The surface of the RNA-binding protein KhpA, from the Patescibacteria group, that this nanobody covered spanned neighbouring strands, short helical turns and a loop towards the C-terminus. The effects described here come from structure prediction, so neither structures nor outcomes were measured and real binding may differ.

The target sequence was: MEPDQAFLEYAVKALVDHPEAVETARVIDQMGVLLTLTVHPDDMGKIIGKSGKTAEALRILLRVVGMKGNARVNLKINEPIGGKREPEVKTVDEALDALS

The starting nanobody was: QVQLVESGGGLVQAGGSLRLSCAASGYTSSLFSSGWYRQAPGKERELVAGILTRTGAPYYADSVKGRFTISRDNAKNTVYLQMNSLKPEDTAVYYCAAVSNSPTNKYYWGQGTQVTVSS

The predicted pose of the binder on its target:
């Protein structure tokens, strides 16, 4: 496991109530290293933090870890189903699906 | 592209059991979260249960805790909802949902399967 991903997992597992549900993935994209993070939906507030401050702190620290490895490290936080951003059923689309 | 197909719905007496299945096909390797929603007539669609793909961590709506169990068969790309001790209040159309790990976290929905619990 690369140091950037290992750091993220360690830090997030220390912050959440469901450390067993913490999932990370690492890919290289056009912007450098992309780390994706998924947590239990009940832990989303803990990793975002008030006004996004916790997520911002994680991004700052990952940037520093990335500089040690000469990499730009970016963080994407995934929202699992059942989080506060779950989609509303669209009235028109739902009606069309029901008729088909 | 991901397609979700539900099965297992039907009519059952109160206290009975049903097992719903949701088979995923297409580009399923990007799915990180999946589970079940339900919608009763005149009510908003609500989460029933979810499961994280890599860890298998399950979570449930309070109304179904202890009665429903979500599980995943990784080999079949299939999510199951075992529904026990069914109540008339569980009557709804049950929708399978999944979310892909993309820049916008695209949602995918099944067509829905009816579950009717008679008293």
């Amino acid at each position: 496991m690369e140091p950037d991903q290992a750091f993220l997992e360690y830090a997030v597992k220390a912050l959440v109530d469901h450390p067993e549900a913490v999932e990370t993935a690492r890919v290289i994209d056009q912007m450098g290293v992309l780390l994706t993070l998924t947590v239990h939906p009940d832990d989303m507030g803990k990793i975002i933090g008030k006004s996004g401050k916790t997520a911002e702190a994680l991004r700052i620290l990952l940037r520093v870890v990335g500089m040690k490895g000469n990499a730009r490290v970016n963080l994407k936080i995934n929202e699992p189903i059942g989080g506060k951003r779950e989609p509303e059923v669209k009235t028109v689309d739902e009606a069309l699906d029901a008729l088909s | 592209q991901v397609q979700l197909v539900e099965s297992g719905g039907g009519l059952v007496q109160a206290g009975g059991s049903l097992r719903l299945s949701c088979a995923a096909s297409g580009y399923t390797s990007s799915l990180f979260s999946s589970g079940w929603y339900r919608q009763a007539p005149g009510k908003e669609r609500e989460l029933v249960a979810g499961i994280l793909t890599r860890t298998g961590a399950p979570y449930y709506a309070d109304s179904v805790k202890g009665r429903f169990t979500i599980s995943r068969d990784n080999a079949k790309n299939t999510v199951y909802l075992q529904m026990n001790s069914l109540k008339p209040e569980d009557t709804a159309v049950y929708y399978c949902a999944a979310v892909s790990n993309s820049p916008t976290n695209k949602y995918y929905w099944g067509q829905g399967t009816q579950v009717t619990v008679s008293s």

Residues were numbered sequentially along each chain, without an antibody numbering scheme. Every edit was made in the binder.

The first round introduced Ala57→Phe in CDR2, where alanine had rested against the target's Ala21. The variant's predicted interaction gained strength over the starting design. The phenylalanine kept that contact and also reached the target's Glu20 and His40, probably covering surface that a methyl group was too short to bury. This variant became the running best.

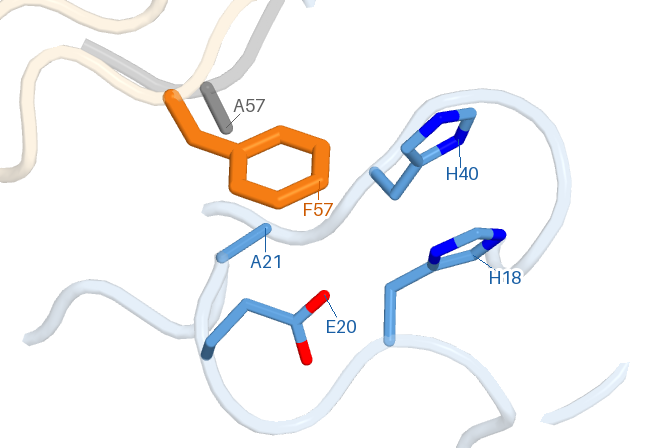
Ala57→Phe beside the target's His18, Glu20, Ala21 and His40, with the old side chain in gray, the new one in orange and target residues in blue. Dashes in these pictures mark polar contacts in a single prediction; the text counts only contacts that most of the models share.

The second round combined Tyr59→Thr + Ser102→Trp + Pro103→Trp. Tyr59, in CDR2, had packed against the target's His40 and Pro41 and hydrogen-bonded to its Ile81 backbone, while the two CDR3 residues only grazed its Lys76. Predicted affinity fell sharply. The tryptophans found contacts, including the target's Val27 and Met31, but threonine lost the tyrosine's bond and most of its packing. The added bulk apparently could not compensate, and the edits were discarded.

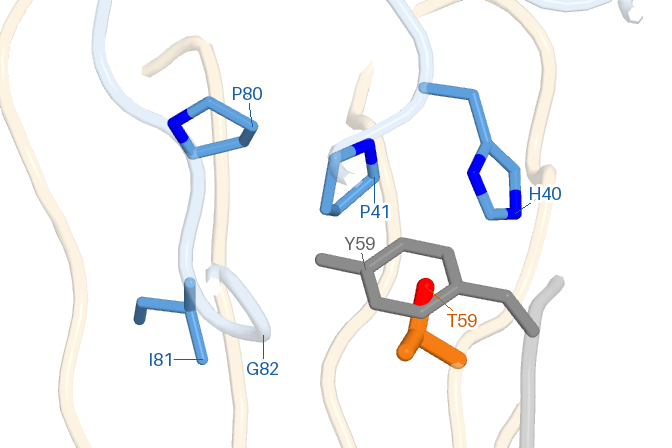
Tyr59→Thr with the target's His40, Pro41 and Ile81.

The third round tested Phe32→Ser + Tyr59→Phe. Phe32, in CDR1, had lain against the target's Thr38, Asn78 and Glu79, and Tyr59 had bonded to its Ile81 backbone. The computed verdict was detrimental. Serine hardly reached the target, and Phe59 still packed but had no hydroxyl to make the bond. Either loss could have been responsible.

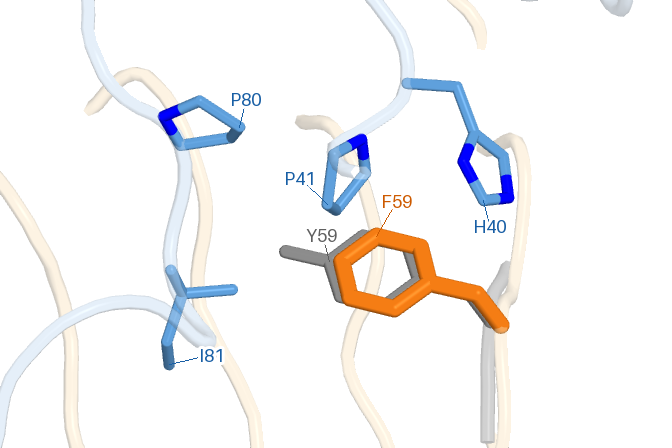
Tyr59→Phe with the target's His40, Pro41 and Ile81.

In the fourth round, Gly35→Ala + Tyr59→Trp replaced a CDR1 glycine that skimmed the target's Ile81 and the tyrosine bonded to that residue. Checked in silico, the pair looked like a downgrade. Alanine packed on the target's Ile81 and tryptophan on its His40, Pro41 and Pro80, but the hydrogen bond was gone, suggesting that a larger ring was no substitute for it.

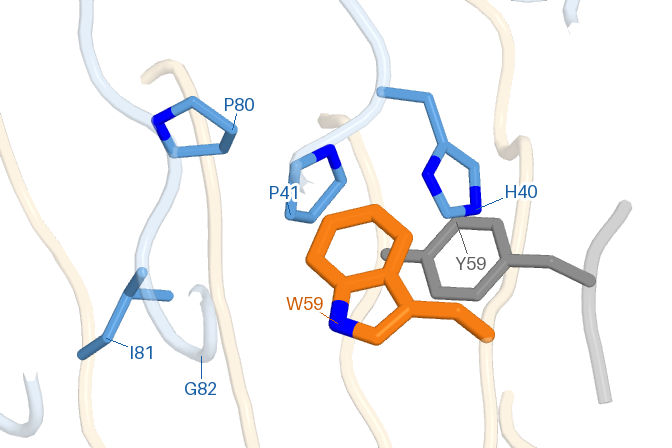
Tyr59→Trp with the target's His40, Pro41, Pro80 and Ile81.

The fifth round made Leu52→Gly + Gly56→His + Pro103→Ile. Leu52, in CDR2, had sat against the target's Ala21, Glu23 and Thr38, whereas Gly56 and Pro103 only brushed its Glu23 and Lys76, respectively. The model indicated a greatly weakened interface and could not place the binder reliably. Removing the leucine may have left a cavity, although the three edits could not be separated.

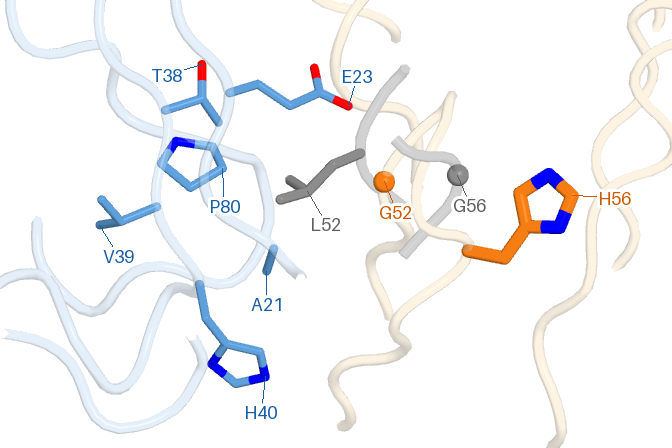
Leu52→Gly + Gly56→His near the target's Ala21, Glu23 and Thr38.

The sixth round brought Ser33→His + Ser34→Ala + Arg54→Pro. In CDR1, Ser33 had packed on the target's Pro80 and bonded to the backbone of its Ile81, which Ser34 touched lightly. In CDR2, Arg54 had made a backbone hydrogen bond to the target's Glu23. The predicted interaction lost much of its strength against the running best, and no dependable pose emerged. Histidine may have crowded the target loop, and proline, which lacks an amide hydrogen, may have disrupted the backbone bond.

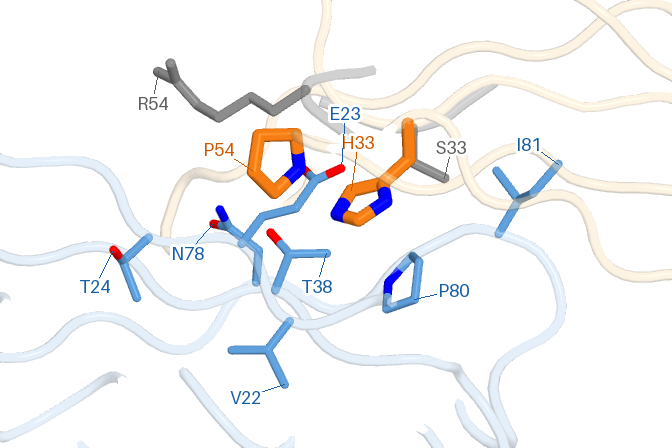
Ser33→His + Arg54→Pro, laid onto the earlier design's pose, near the target's Glu23, Pro80 and Ile81.

In the seventh round, Ser33→Thr + Thr53→Val + Thr55→Ile altered the serine bonded to the target's Ile81 and two CDR2 threonines. Thr53 had scarcely met the target's Glu23, while Thr55 bonded to it through both backbone and side chain. Modelled affinity dropped steeply. Thr33 packed without bonding, Val53 had no steady contact, and Ile55 rested only on the target's Ala21. The binder's Arg54 traded its backbone bond to Glu23 for a salt bridge, which apparently did not make up for the lost hydrogen bonds.

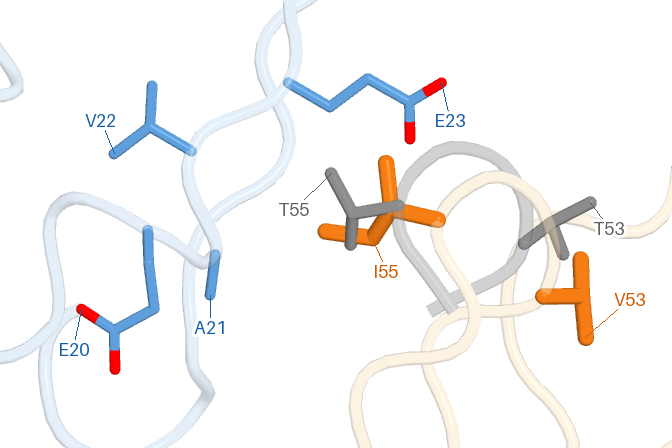
Thr55→Ile + Thr53→Val beside the target's Ala21 and Glu23.

The eighth round tested Val99→Pro, at a CDR3 position in faint contact with the target's Glu79 and Ile81. The computed verdict was strongly detrimental. Proline packed on Ile81, while the binder's Phe32 lost the target's Thr38. These small shifts did not explain so large an effect.

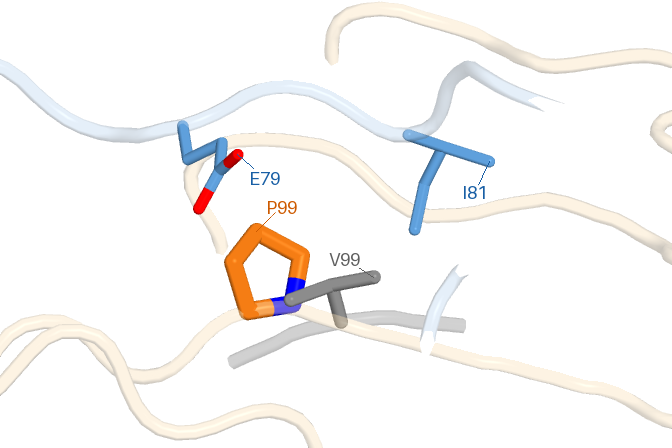
Val99→Pro beside the target's Glu79 and Ile81.

In the ninth round, Thr55→Arg replaced the threonine whose hydroxyl bonded to the target's Glu23. In silico, this looked like a step down. Arginine kept the backbone bond and added one to the target's Val22 backbone, but lost the side-chain bond to Glu23 and approached the target's Lys13. That loss, perhaps with repulsion between the positive charges, probably accounted for the result.

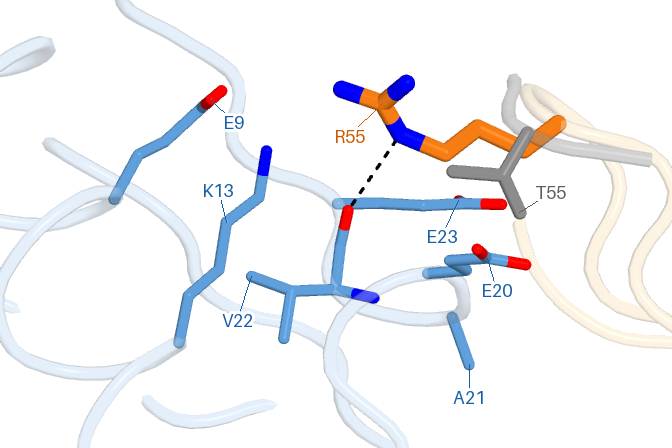
Thr55→Arg with the target's Lys13, Val22 and Glu23.

The tenth round combined Leu31→Ile + Phe32→Tyr + Arg54→Leu. Leu31, in CDR1, had no lasting target contact, Phe32 lay on the target's Thr38, Asn78 and Glu79, and Arg54 packed on and bonded to its Glu23. According to the model, the interface strengthened. Tyrosine retained the packing and added a hydrogen bond to the target's Glu79 backbone. Leu54 preserved the arginine's contacts, and Ile31 remained uninvolved. The new bond was a plausible cause, though it was not isolated, and all three edits were carried forward.

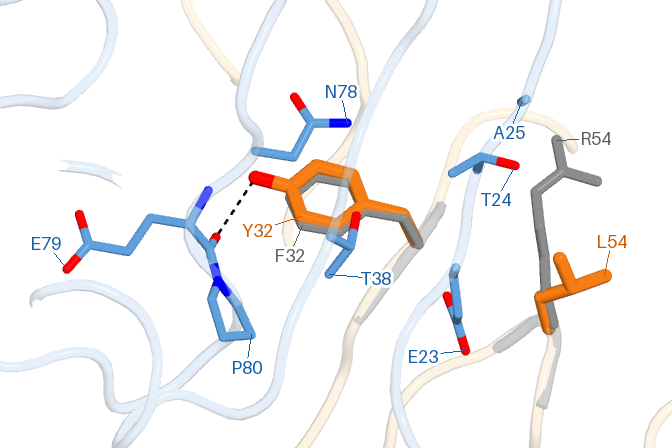
Phe32→Tyr + Arg54→Leu with the target's Glu23, Thr38, Asn78 and Glu79.

The eleventh round made Thr53→Arg + Thr55→Val + Thr104→Ser. Thr53 had grazed the target's Glu23, Thr55 had bonded to it, and Thr104, in CDR3, had no steady partner. The predicted interaction lost strength against the running best. Arg53 and Ser104 made only marginal contact, while Val55 kept the backbone bond but lacked threonine's hydroxyl. As with isoleucine and arginine, the missing side-chain bond was a likely factor, although CDR3 also lost side-chain bonds to the target's Lys76.

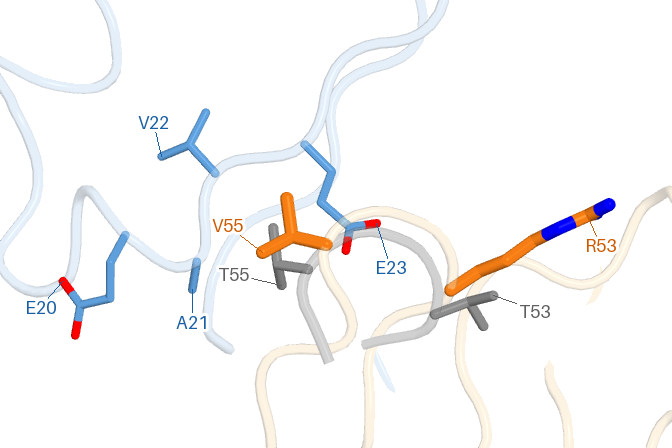
Thr55→Val + Thr53→Arg beside the target's Ala21 and Glu23.

The twelfth round tested Tyr59→Asn, replacing a ring that by then packed on the target's His40, Pro41 and Ile81 and still bonded to the Ile81 backbone. Computed affinity fell. Asparagine retained only Pro41, and the binder's framework Tyr37 lost its bond to the target's Gly82. Together with the earlier substitutions, this suggested that position 59 needed both a ring and a far-reaching hydroxyl.

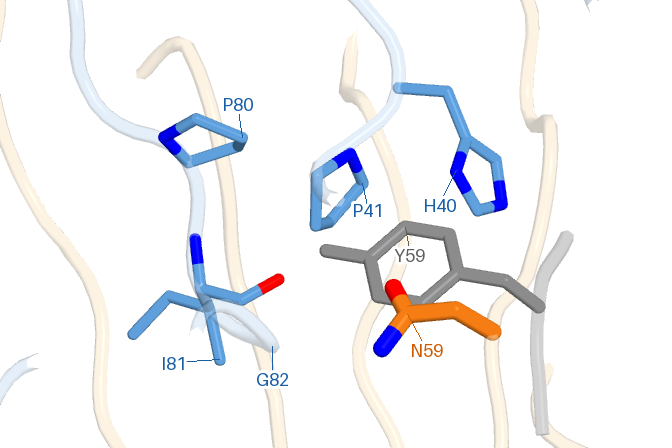
Tyr59→Asn with the target's His40, Pro41, Ile81 and Gly82.

In the thirteenth round, Ser33→Gly + Leu52→Trp + Pro103→Met changed the serine bonded to the target's Ile81, the leucine against its Ala21, Glu23 and Thr38, and the proline near its Lys76. The predicted verdict was severely detrimental, with the binder's placement left uncertain. Glycine removed a hydroxyl, and tryptophan may have overfilled the leucine's space, but neither could be blamed individually.

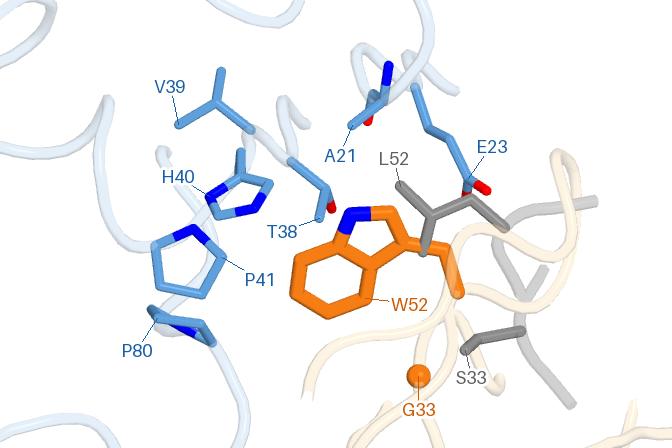
Leu52→Trp + Ser33→Gly near the target's Ala21, Glu23, Thr38 and Pro80.

The fourteenth round tried Ser33→His alone, where serine had fitted against the target's Pro80 and Ile81 and bonded to the latter's backbone. Checked in silico, it looked like a major downgrade, and no trustworthy pose was found. This edit would thus have sufficed to explain the sixth round. With threonine and glycine also appearing only in poor variants, the site seemed to require serine's small size and well-placed hydroxyl.

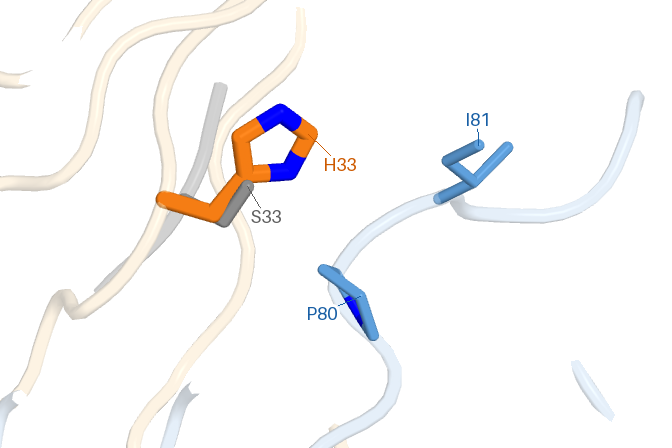
Ser33→His near the target's Pro80 and Ile81.

In the fifteenth round, Pro103→Glu replaced the CDR3 proline at the fringe of the target's Lys76. The model left the interface about as strong as before. Glutamate formed no salt bridge or other steady contact, so its charge probably faced solvent. The running best was retained.

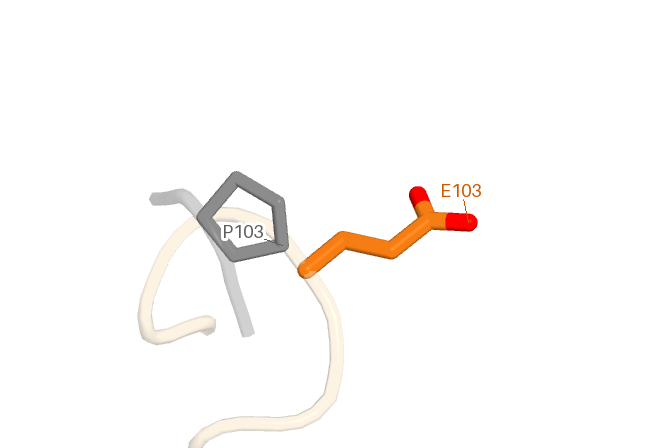
Pro103→Glu, with the old binder laid onto the new pose and no target residue close enough to be drawn.

The sixteenth round paired Gly56→Lys + Val99→Pro. Gly56 had lightly touched the target's Glu23, and Val99 by then packed on its Ile81. The predicted interaction gained strength over the running best, and both edits were kept. Lysine remained marginal and proline kept the packing, but CDR3's contacts shifted. The binder's Lys106 formed a salt bridge with the target's Glu79 and its Tyr107 bonded to the target's Gly82 backbone, while its Asn101 and Asn105 lost their bonds to the target's Lys76. Since Val99→Pro alone had fared badly in the eighth round, its effect may have depended on Lys56 or on the edits from the tenth round.

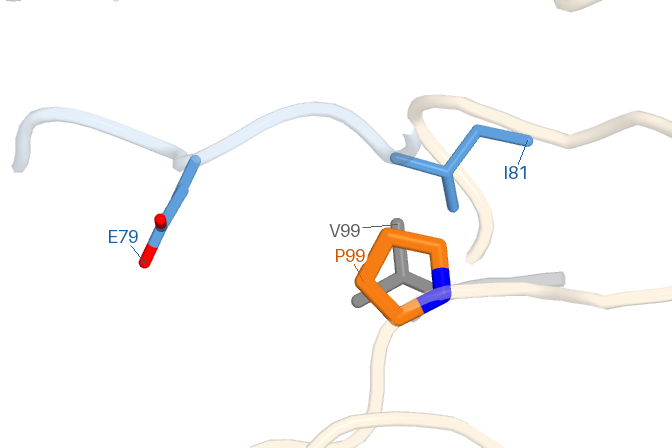
Val99→Pro with the target's Glu79 and Ile81.

This variant was the best overall, with a confidently modelled interface and predicted binding far better than at the start. It carried Leu31→Ile + Phe32→Tyr + Arg54→Leu + Gly56→Lys + Ala57→Phe + Val99→Pro.

Its sequence was: QVQLVESGGGLVQAGGSLRLSCAASGYTSSIYSSGWYRQAPGKERELVAGILTLTKFPYYADSVKGRFTISRDNAKNTVYLQMNSLKPEDTAVYYCAAPSNSPTNKYYWGQGTQVTVSS

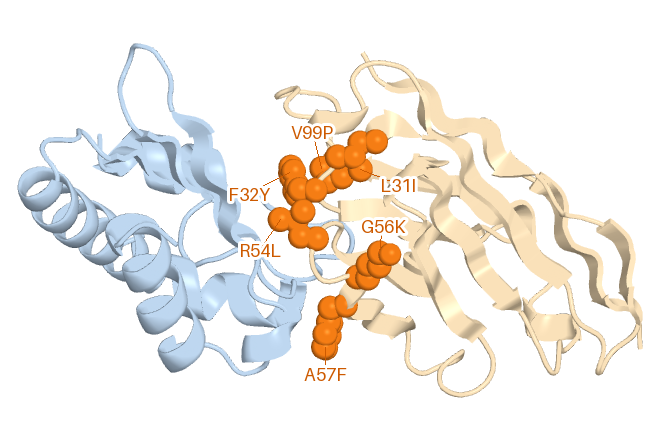
The final complex, with the target in pale blue, the binder in pale orange and side chains differing from the start as orange spheres.

Overall, the predictions favored a binder that hydrogen-bonded to the backbone of the target's Glu79–Gly82 loop, using a small serine at position 33 and tyrosines at 32, 37, 59 and 107, supported by a salt bridge from Lys106. Around the target's Ala21 and Glu23, they favored a mid-sized hydrophobic leucine at binder position 52, backbone bonds from 54 and 55, a threonine hydroxyl at 55 and an aromatic ring at 57 reaching the target's His40. They argued against replacing the binder's Ser33, Thr55 or Tyr59 and, less directly, against shrinking residue 32 or greatly resizing residue 52. Added charge at 103 brought no predicted gain, and proline at 99 was favored only alongside other edits.